# Mutating a nanobody against barrier-to-autointegration factor 1

The target is barrier-to-autointegration factor 1 from Rhabditida.

Target sequence: MSTSVKHREFIGEPMGDKEVTAIAGIGETYGKKLAEKGYDKAYVLLGQFLLLKKDQEIFIDWLKEEVGVSAQHGKNAAACLHEWTEQYM

Starting nanobody, numbered sequentially along the chain: QVQLVETGGGLVQAGGSLRLSCAASGSTSSIHLFGWFRQAPGKEREFVATIFVIGGSTYYADSVKGRFTISRDNGKNMVYLQMHSLKPEDTAIYYCAAVVIYLGEEVEIYLYWGQGTQVTVSS

This is the structural model for those sequences.
């Protein structure tokens, strides 16, 4: 799987207090919509991902249902979070 | 640091209703998400519903949409799963789960589970 610069930057360090837009696939438009619902930090989306037991298809569907994230952007976000958990958890 | 205790399970006839409760105790101020899962005999544990503490957004598995409602009491650390139109296929042990996030020098994320409550739906 090829990865973006944004993906590599995200997984290259601990998540900290990064905004949700730091996650690959979550740009300014989707990030604003997520933040309006209270999901402004990357760790909140990681929390949801972990609760869903890292099931990427369910996570992708959740992003689509919540804010209309496209399938490809959702896949990018799920892959980014998955790889982060492999590095740091 | 967080304990979860489920109650409200039992035997109910098909088409009936039940309300499950989950009481959270301990370091509950750092809980960001609650969820309900279930495990039928011989099957893997499967997702049922989640609710976010901030904002109250909910999400459901397709198999329960329109029949189950997850909710919580603000400030009481109680989470509920209201189940309607129950089917024999809903028979399972139901588990409450919580995601705890601590914000310090590093962000720490923990997943906690309750012991489960049995729901049995007879035909």
């Amino acid at each position: 799987m090829s990865t973006s610069v944004k993906h590599r930057e995200f997984i290259g360090e601990p998540m900290g207090d990064k905004e949700v837009t730091a996650i690959a696939g979550i740009g300014e438009t989707y990030g604003k919509k997520l933040a309006e619902k209270g999901y402004d930090k990357a760790y909140v989306l990681l929390g949801q991902f972990l609760l869903l037991k890292k099931d990427q298809e369910i996570f992708i569907d959740w992003l689509k249902e919540e804010v209309g994230v496209s399938a490809q952007h959702g896949k990018n976000a799920a892959a980014c979070l998955h790889e982060w958990t492999e590095q740091y958890m | 640091q967080v304990q979860l205790v489920e109650t409200g399970g039992g035997l109910v006839q098909a088409g009936g209703s039940l309300r499950l409760s989950c009481a959270a105790s301990g370091s509950t101020s750092s809980i960001h998400l609650f969820g309900w899962f279930r495990q039928a005999p011989g099957k893997e544990r499967e997702f049922v519903a989640t609710i976010f503490v901030i904002g109250g957004s909910t999400y459901y598995a397709d198999s329960v949409k329109g029949r189950f409602t997850i909710s919580r009491d603000n400030g009481k650390n109680m989470v509920y799963l209201q189940m309607h139109s129950l089917k024999p296929e809903d028979t399972a042990i139901y588990y409450c789960a919580a995601v705890v996030i601590y914000l310090g020098e590093e962000v720490e994320i923990y997943l906690y589970w309750g012991q489960g409550t049995q729901v049995t739906v007879s035909s």

All structures and binding effects described here are predicted by computation, and none has been measured in a laboratory.

## S57L

With S57L, in CDR2, computed binding goes down. The serine donates or accepts a hydrogen bond with target Y39, while the leucine design cannot be placed reliably on the target. Leucine is bulkier and has no hydroxyl, and either difference could matter. The starting nanobody remains the parent sequence, the one on which the next design is built.

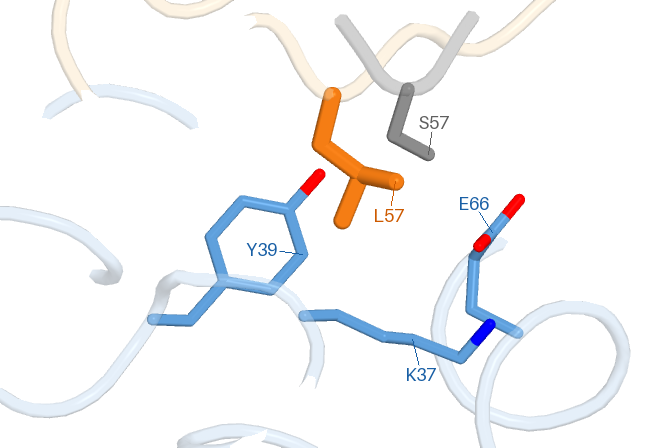
S57L near target K37, Y39 and E66, with the old side chain in gray, the new one in orange and target residues in blue. Only one of the repeated predictions is pictured each time, with dashes for its possible hydrogen bonds; the description keeps to bonds found in a majority of the models.

## V99I

The CDR3 mutation V99I is predicted to be harmless, though it brings no gain. Valine rests against target G47 and L51, and isoleucine keeps these contacts while reaching target L50. Elsewhere, binder Y59 loses contact with target I58. This nonpolar stretch of helix seems to accept either branched side chain, and the parent sequence keeps valine.

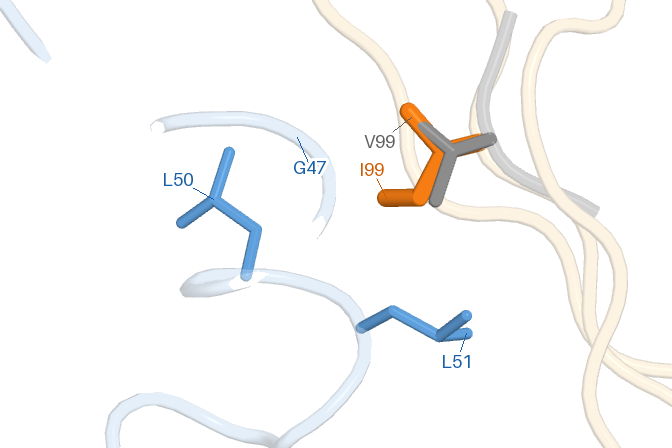
V99I beside target G47, L50 and L51.

## I101V

I101V, also in CDR3, is predicted to be harmful and is dropped. Isoleucine lies against target Y43, but with valine the model finds no dependable binding arrangement. Valine is similar in chemistry and one carbon smaller, which suggests that this position needs enough reach to cover the tyrosine.

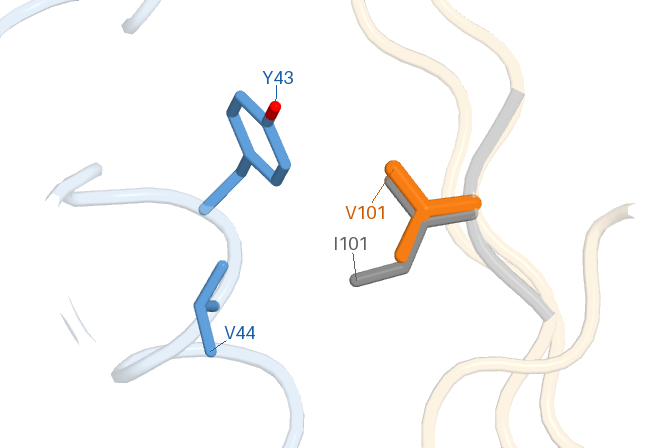
I101V with target Y43 and V44.

## H32Y

Computed binding goes up sharply with H32Y, in CDR1. Histidine only grazes target Y43, whereas tyrosine settles against both Y43 and V44. Its larger ring probably covers this hydrophobic patch more fully.

CDR2 adjusts too. Binder F52 gains target G38 and loses target Q48 and W62, and binder S57 gives up its hydrogen bond to target Y39. A design can therefore improve while shedding contacts. H32Y joins the parent sequence.

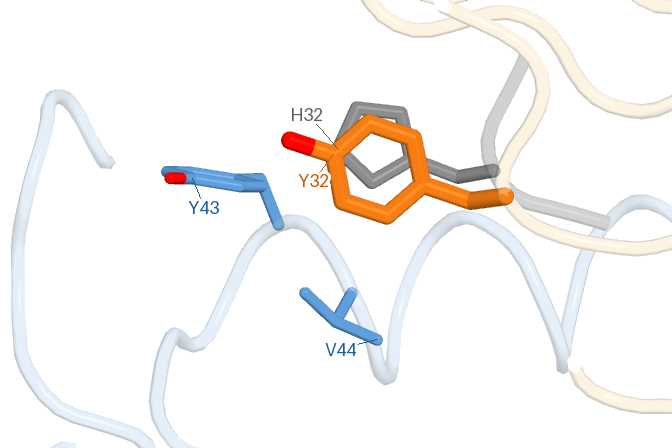
H32Y beside target Y43 and V44.

## F34N+F52I+Y59F+V99F

Together, F34N+F52I+Y59F+V99F send computed binding down. Position 34, in CDR1, stays at the fringe of target L51. Isoleucine at 52 keeps target G38 and Y39 but loses V44. Binder Y59 had lain against target I58, W62 and E65 and hydrogen-bonded to D61; phenylalanine, lacking the hydroxyl, contacts target L52 and W62. Phenylalanine at 99 keeps target G47 and trades L51 for L50.

Elsewhere, binder L33 gains target Y39 and L51, binder T50 gains a hydrogen bond to target Q48, and binder I109 loses target L50. No single mutation can be blamed, and none is kept.

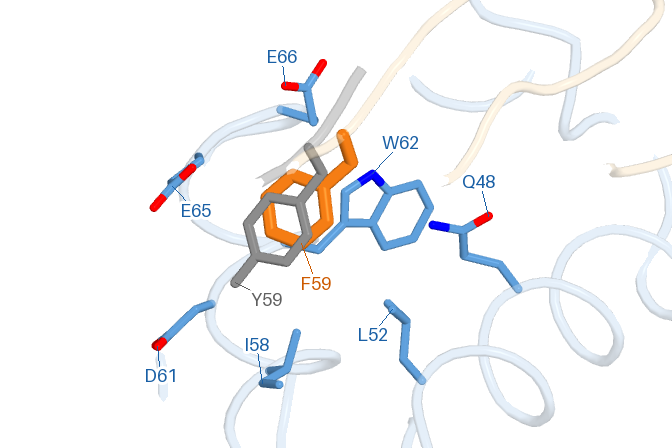
Y59F among target residues including L52, I58, D61, W62 and E65.

## I101Q

I101Q is predicted to be very harmful. Isoleucine's contact with target Y43 gives way to a complex too uncertain to interpret. Glutamine has length but is polar, while the earlier valine was nonpolar but short, so the position appears to need both size and hydrophobicity. Isoleucine stays.

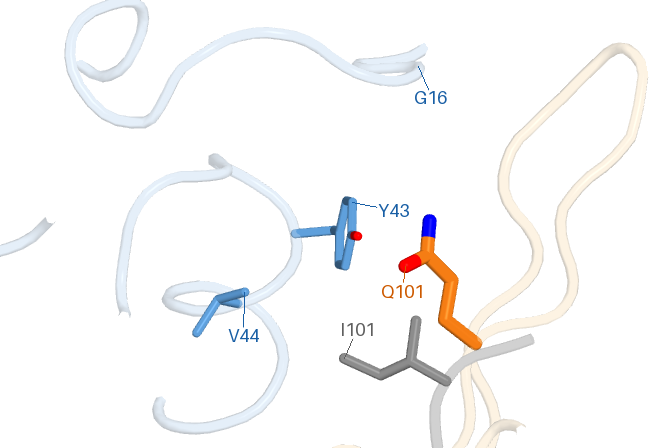
I101Q near target G16, Y43 and V44.

## G55A

Computed binding goes down with G55A, in CDR2. Glycine has no lasting contact with the target, and alanine merely brushes target K37, so the contacts do not explain the loss. The loop may need a backbone shape that glycine adopts more easily. The parent sequence is unchanged.

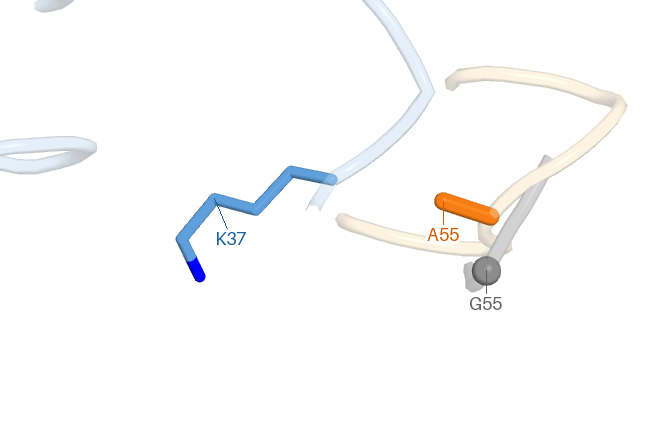
G55A beside target K37.

## I109V

The prediction for I109V, in CDR3, is a harmful one. Both side chains touch target L46 and L50, although the smaller valine may fit less snugly against these leucines. Farther away, binder T50 loses contact with target L51 and binder Y59 loses its hydrogen bond to target D61, so the cost may be spread across the interface. The mutation is set aside.

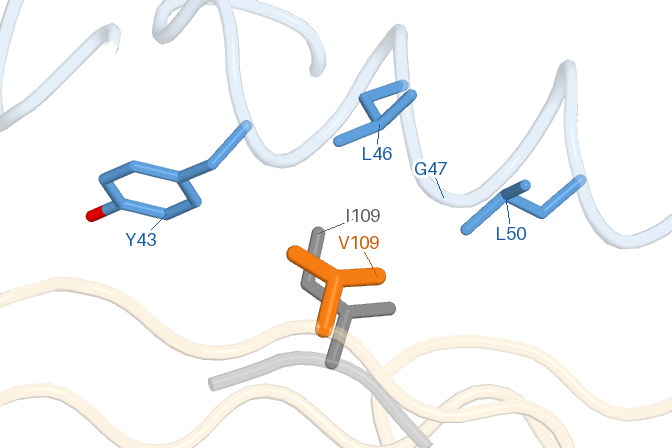
I109V with target Y43, L46, G47 and L50.

## Y59E

Y59E drives computed binding far down and is discarded. The tyrosine spans target I58, W62 and E65 and hydrogen-bonds to D61, while the glutamate design yields no trustworthy complex. A likely reason is that it removes an aromatic surface and brings negative charge toward the target's acidic D61 and E65.

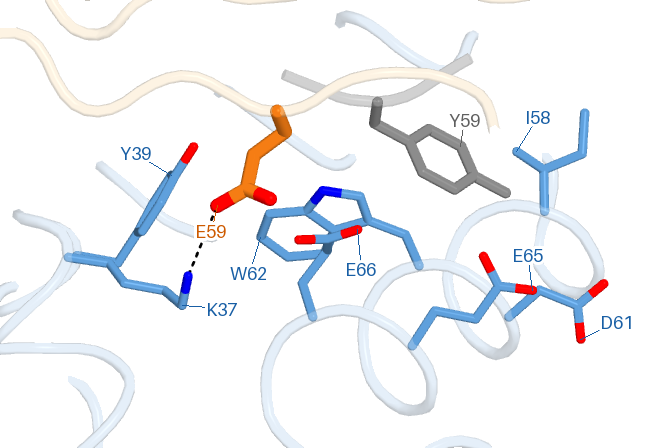
Y59E among target residues including I58, D61, W62, E65 and E66.

## F52Y+I54Y+Y59M+I109M

The combination F52Y+I54Y+Y59M+I109M is predicted to be strongly harmful. In the parent sequence, F52 contacts target G38, Y39 and V44, and I54 skims target K37 and G38. Binder Y59 sits by target W62, and binder I109 meets target L46 and L50.

The new design has no reliable placement, so its contacts cannot be compared. Crowding by the tyrosines or a looser fit from the flexible methionines is plausible, but the effects cannot be separated. The whole set is dropped.

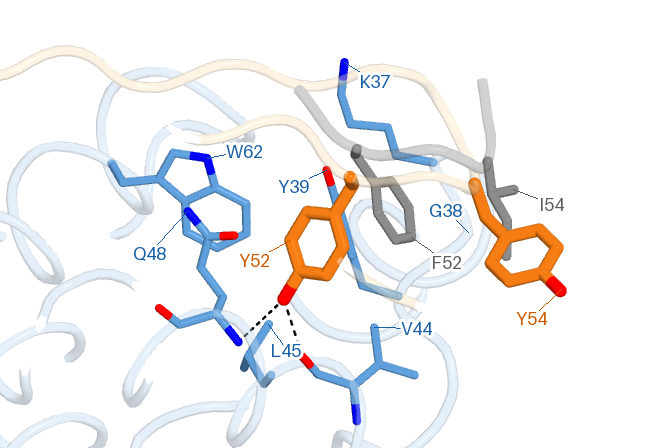
F52Y+I54Y near target residues including K37, G38, Y39 and V44.

## F52K

With F52K, computed binding goes down steeply. Lysine keeps phenylalanine's contacts with target G38 and Y39 and adds a hydrogen bond to the G38 backbone, but loses target V44. Binder Y59 also loses its bond to target D61. Placing a long, positively charged side chain near target K37 may cost more than the new bond returns. The parent sequence stands.

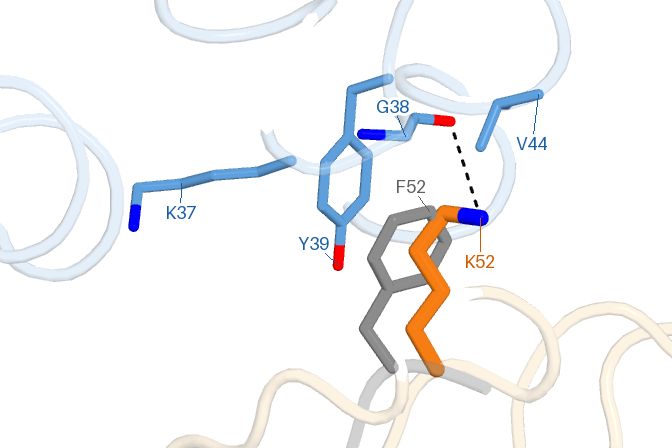
F52K with target K37, G38, Y39 and V44.

## F52N

With F52N, computed binding goes up. Asparagine contacts target G38 and Y39, gives up V44 and hydrogen-bonds to the G38 backbone. Binder S57 now rests against target K37 and bonds to its backbone, and binder L33 gains target Y39. Binder F37 loses target K53, binder T50 loses target L51, and binder Y59 loses its bond to target D61.

Lysine made the same direct contacts, so the G38 bond alone cannot explain the gain. A short, neutral amide probably lets CDR2 settle against the target backbone in a way lysine does not. F52N is carried forward.

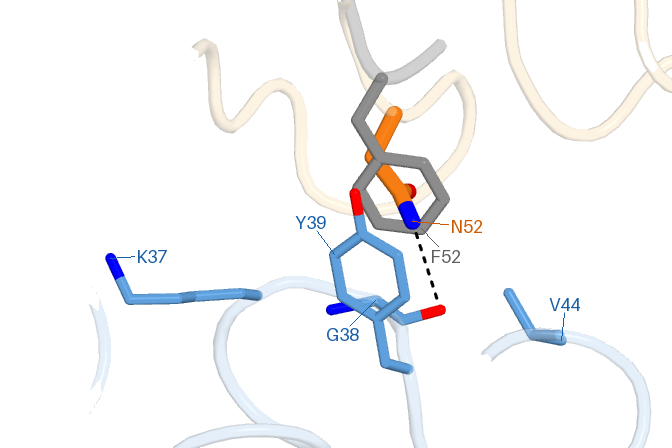
F52N with target K37, G38, Y39 and V44.

## T58H

T58H, in CDR2, leaves computed binding about level. Threonine and histidine each make only glancing contact with target E66, which suggests that this side chain contributes little to the interface. Threonine is retained.

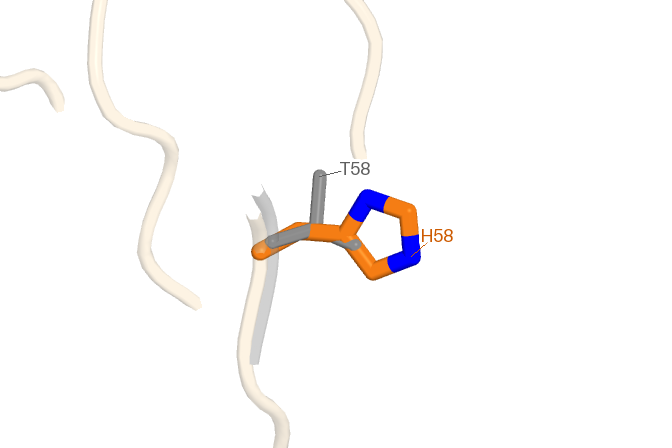
T58H, with no target residue near enough to be drawn.

## V99I+V100A+V107I+Y110H

The CDR3 set V99I+V100A+V107I+Y110H is predicted to be harmless, with no clear benefit. Isoleucine at 99 adds target L50 to G47 and L51, and isoleucine at 107 meets target G16 and Y43 just as valine did. Binder positions 100 and 110 have no persistent target contact before or after, and binder T50 regains target L51. The extra contacts bring no net gain, and the set is not adopted.

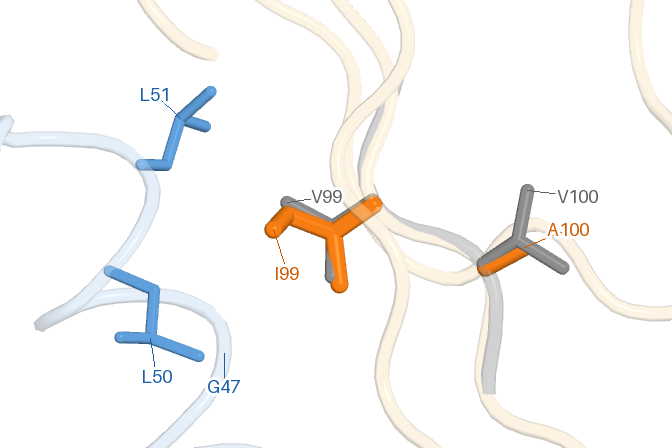
V99I+V100A near target G47, L50 and L51.

## L33V

Computed binding goes down when L33V is made in CDR1. Leucine lies against target Y39, G47 and Q48, whereas valine only skims Y39, Q48 and L51. Binder N52 and S57 also lose their hydrogen bonds to the target backbone.

Binder Y59 recovers its bond to target D61, and binder I101 and L111 gain target V44 and L50, respectively, but these do not compensate. Leucine's reach may help seat the neighboring CDR2, and it stays in the parent sequence.

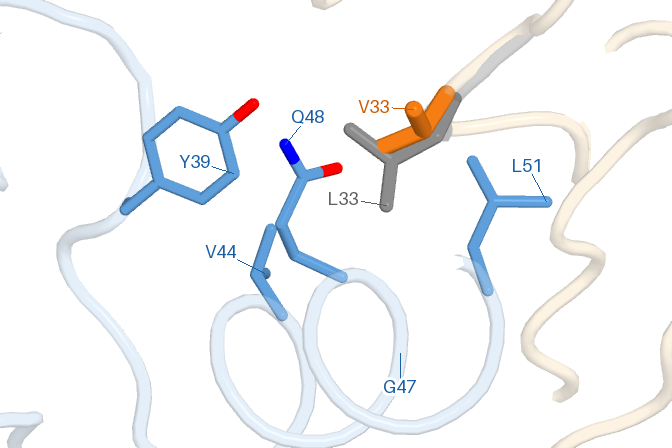
L33V among target Y39, V44, G47, Q48 and L51.

## F34V+V99I+V107I+Y110K

As a group, F34V+V99I+V107I+Y110K is predicted to be helpful. The mutated positions keep their partners: 34 grazes target L51, 99 contacts target G47 and L51, 107 contacts target G16 and Y43, and 110 has no stable contact. Binder F37 regains target K53, while binder T50 gains target L51 and a hydrogen bond to Q48. Binder S57 loses its bond to the backbone of target K37, and binder Y59 loses contact with target E66.

The direct contacts do not explain the gain. V99I and V107I also appeared in a neutral set, which hints at a role for F34V or Y110K, but no design isolates either. The whole group enters the parent sequence.

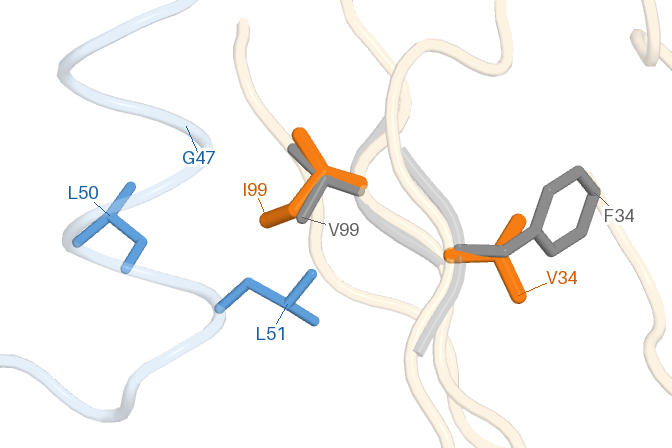
V99I+F34V near target G47, L50 and L51.

## H32Y+F34V+F52N+V99I+V107I+Y110K

The best design overall carries H32Y+F34V+F52N+V99I+V107I+Y110K. Its computed binding is far above that of the starting nanobody, and its interface is modelled with confidence.

Final nanobody: QVQLVETGGGLVQAGGSLRLSCAASGSTSSIYLVGWFRQAPGKEREFVATINVIGGSTYYADSVKGRFTISRDNGKNMVYLQMHSLKPEDTAIYYCAAIVIYLGEEIEIKLYWGQGTQVTVSS

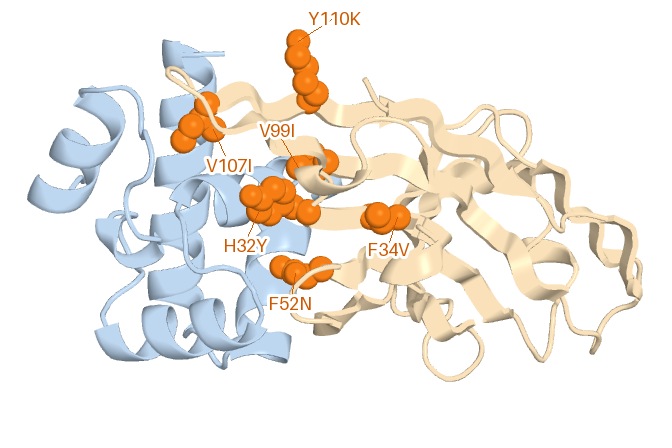
The final complex, with the target in pale blue, the binder in pale orange and side chains that differ from the start as orange spheres.

## What this target wants from a binder

The predictions favor broad nonpolar coverage of the target helix that includes Y43 through L51. On the binder, that means tyrosine at 32, the source of the largest predicted gain, leucine at 33, and isoleucine at 101 and 109. Position 99 accepts valine or isoleucine, and 107 appears to as well.

Around target K37, G38 and Y39, the predictions favor small, neutral binder residues: asparagine at 52 to hydrogen-bond to the backbone, serine at 57 and glycine at 55. They also favor keeping binder Y59 against target I58 and W62. In the framework, F37 and F47 cover target L51 and L52, and K65 forms a salt bridge with target E65, although no mutation tests their importance.

The changes to avoid, according to the predictions, are shortening binder 33, 101 or 109 to valine, putting polar glutamine at 101 or leucine at 57, and introducing a charge near a like charge on the target, as with lysine at 52 or glutamate at 59.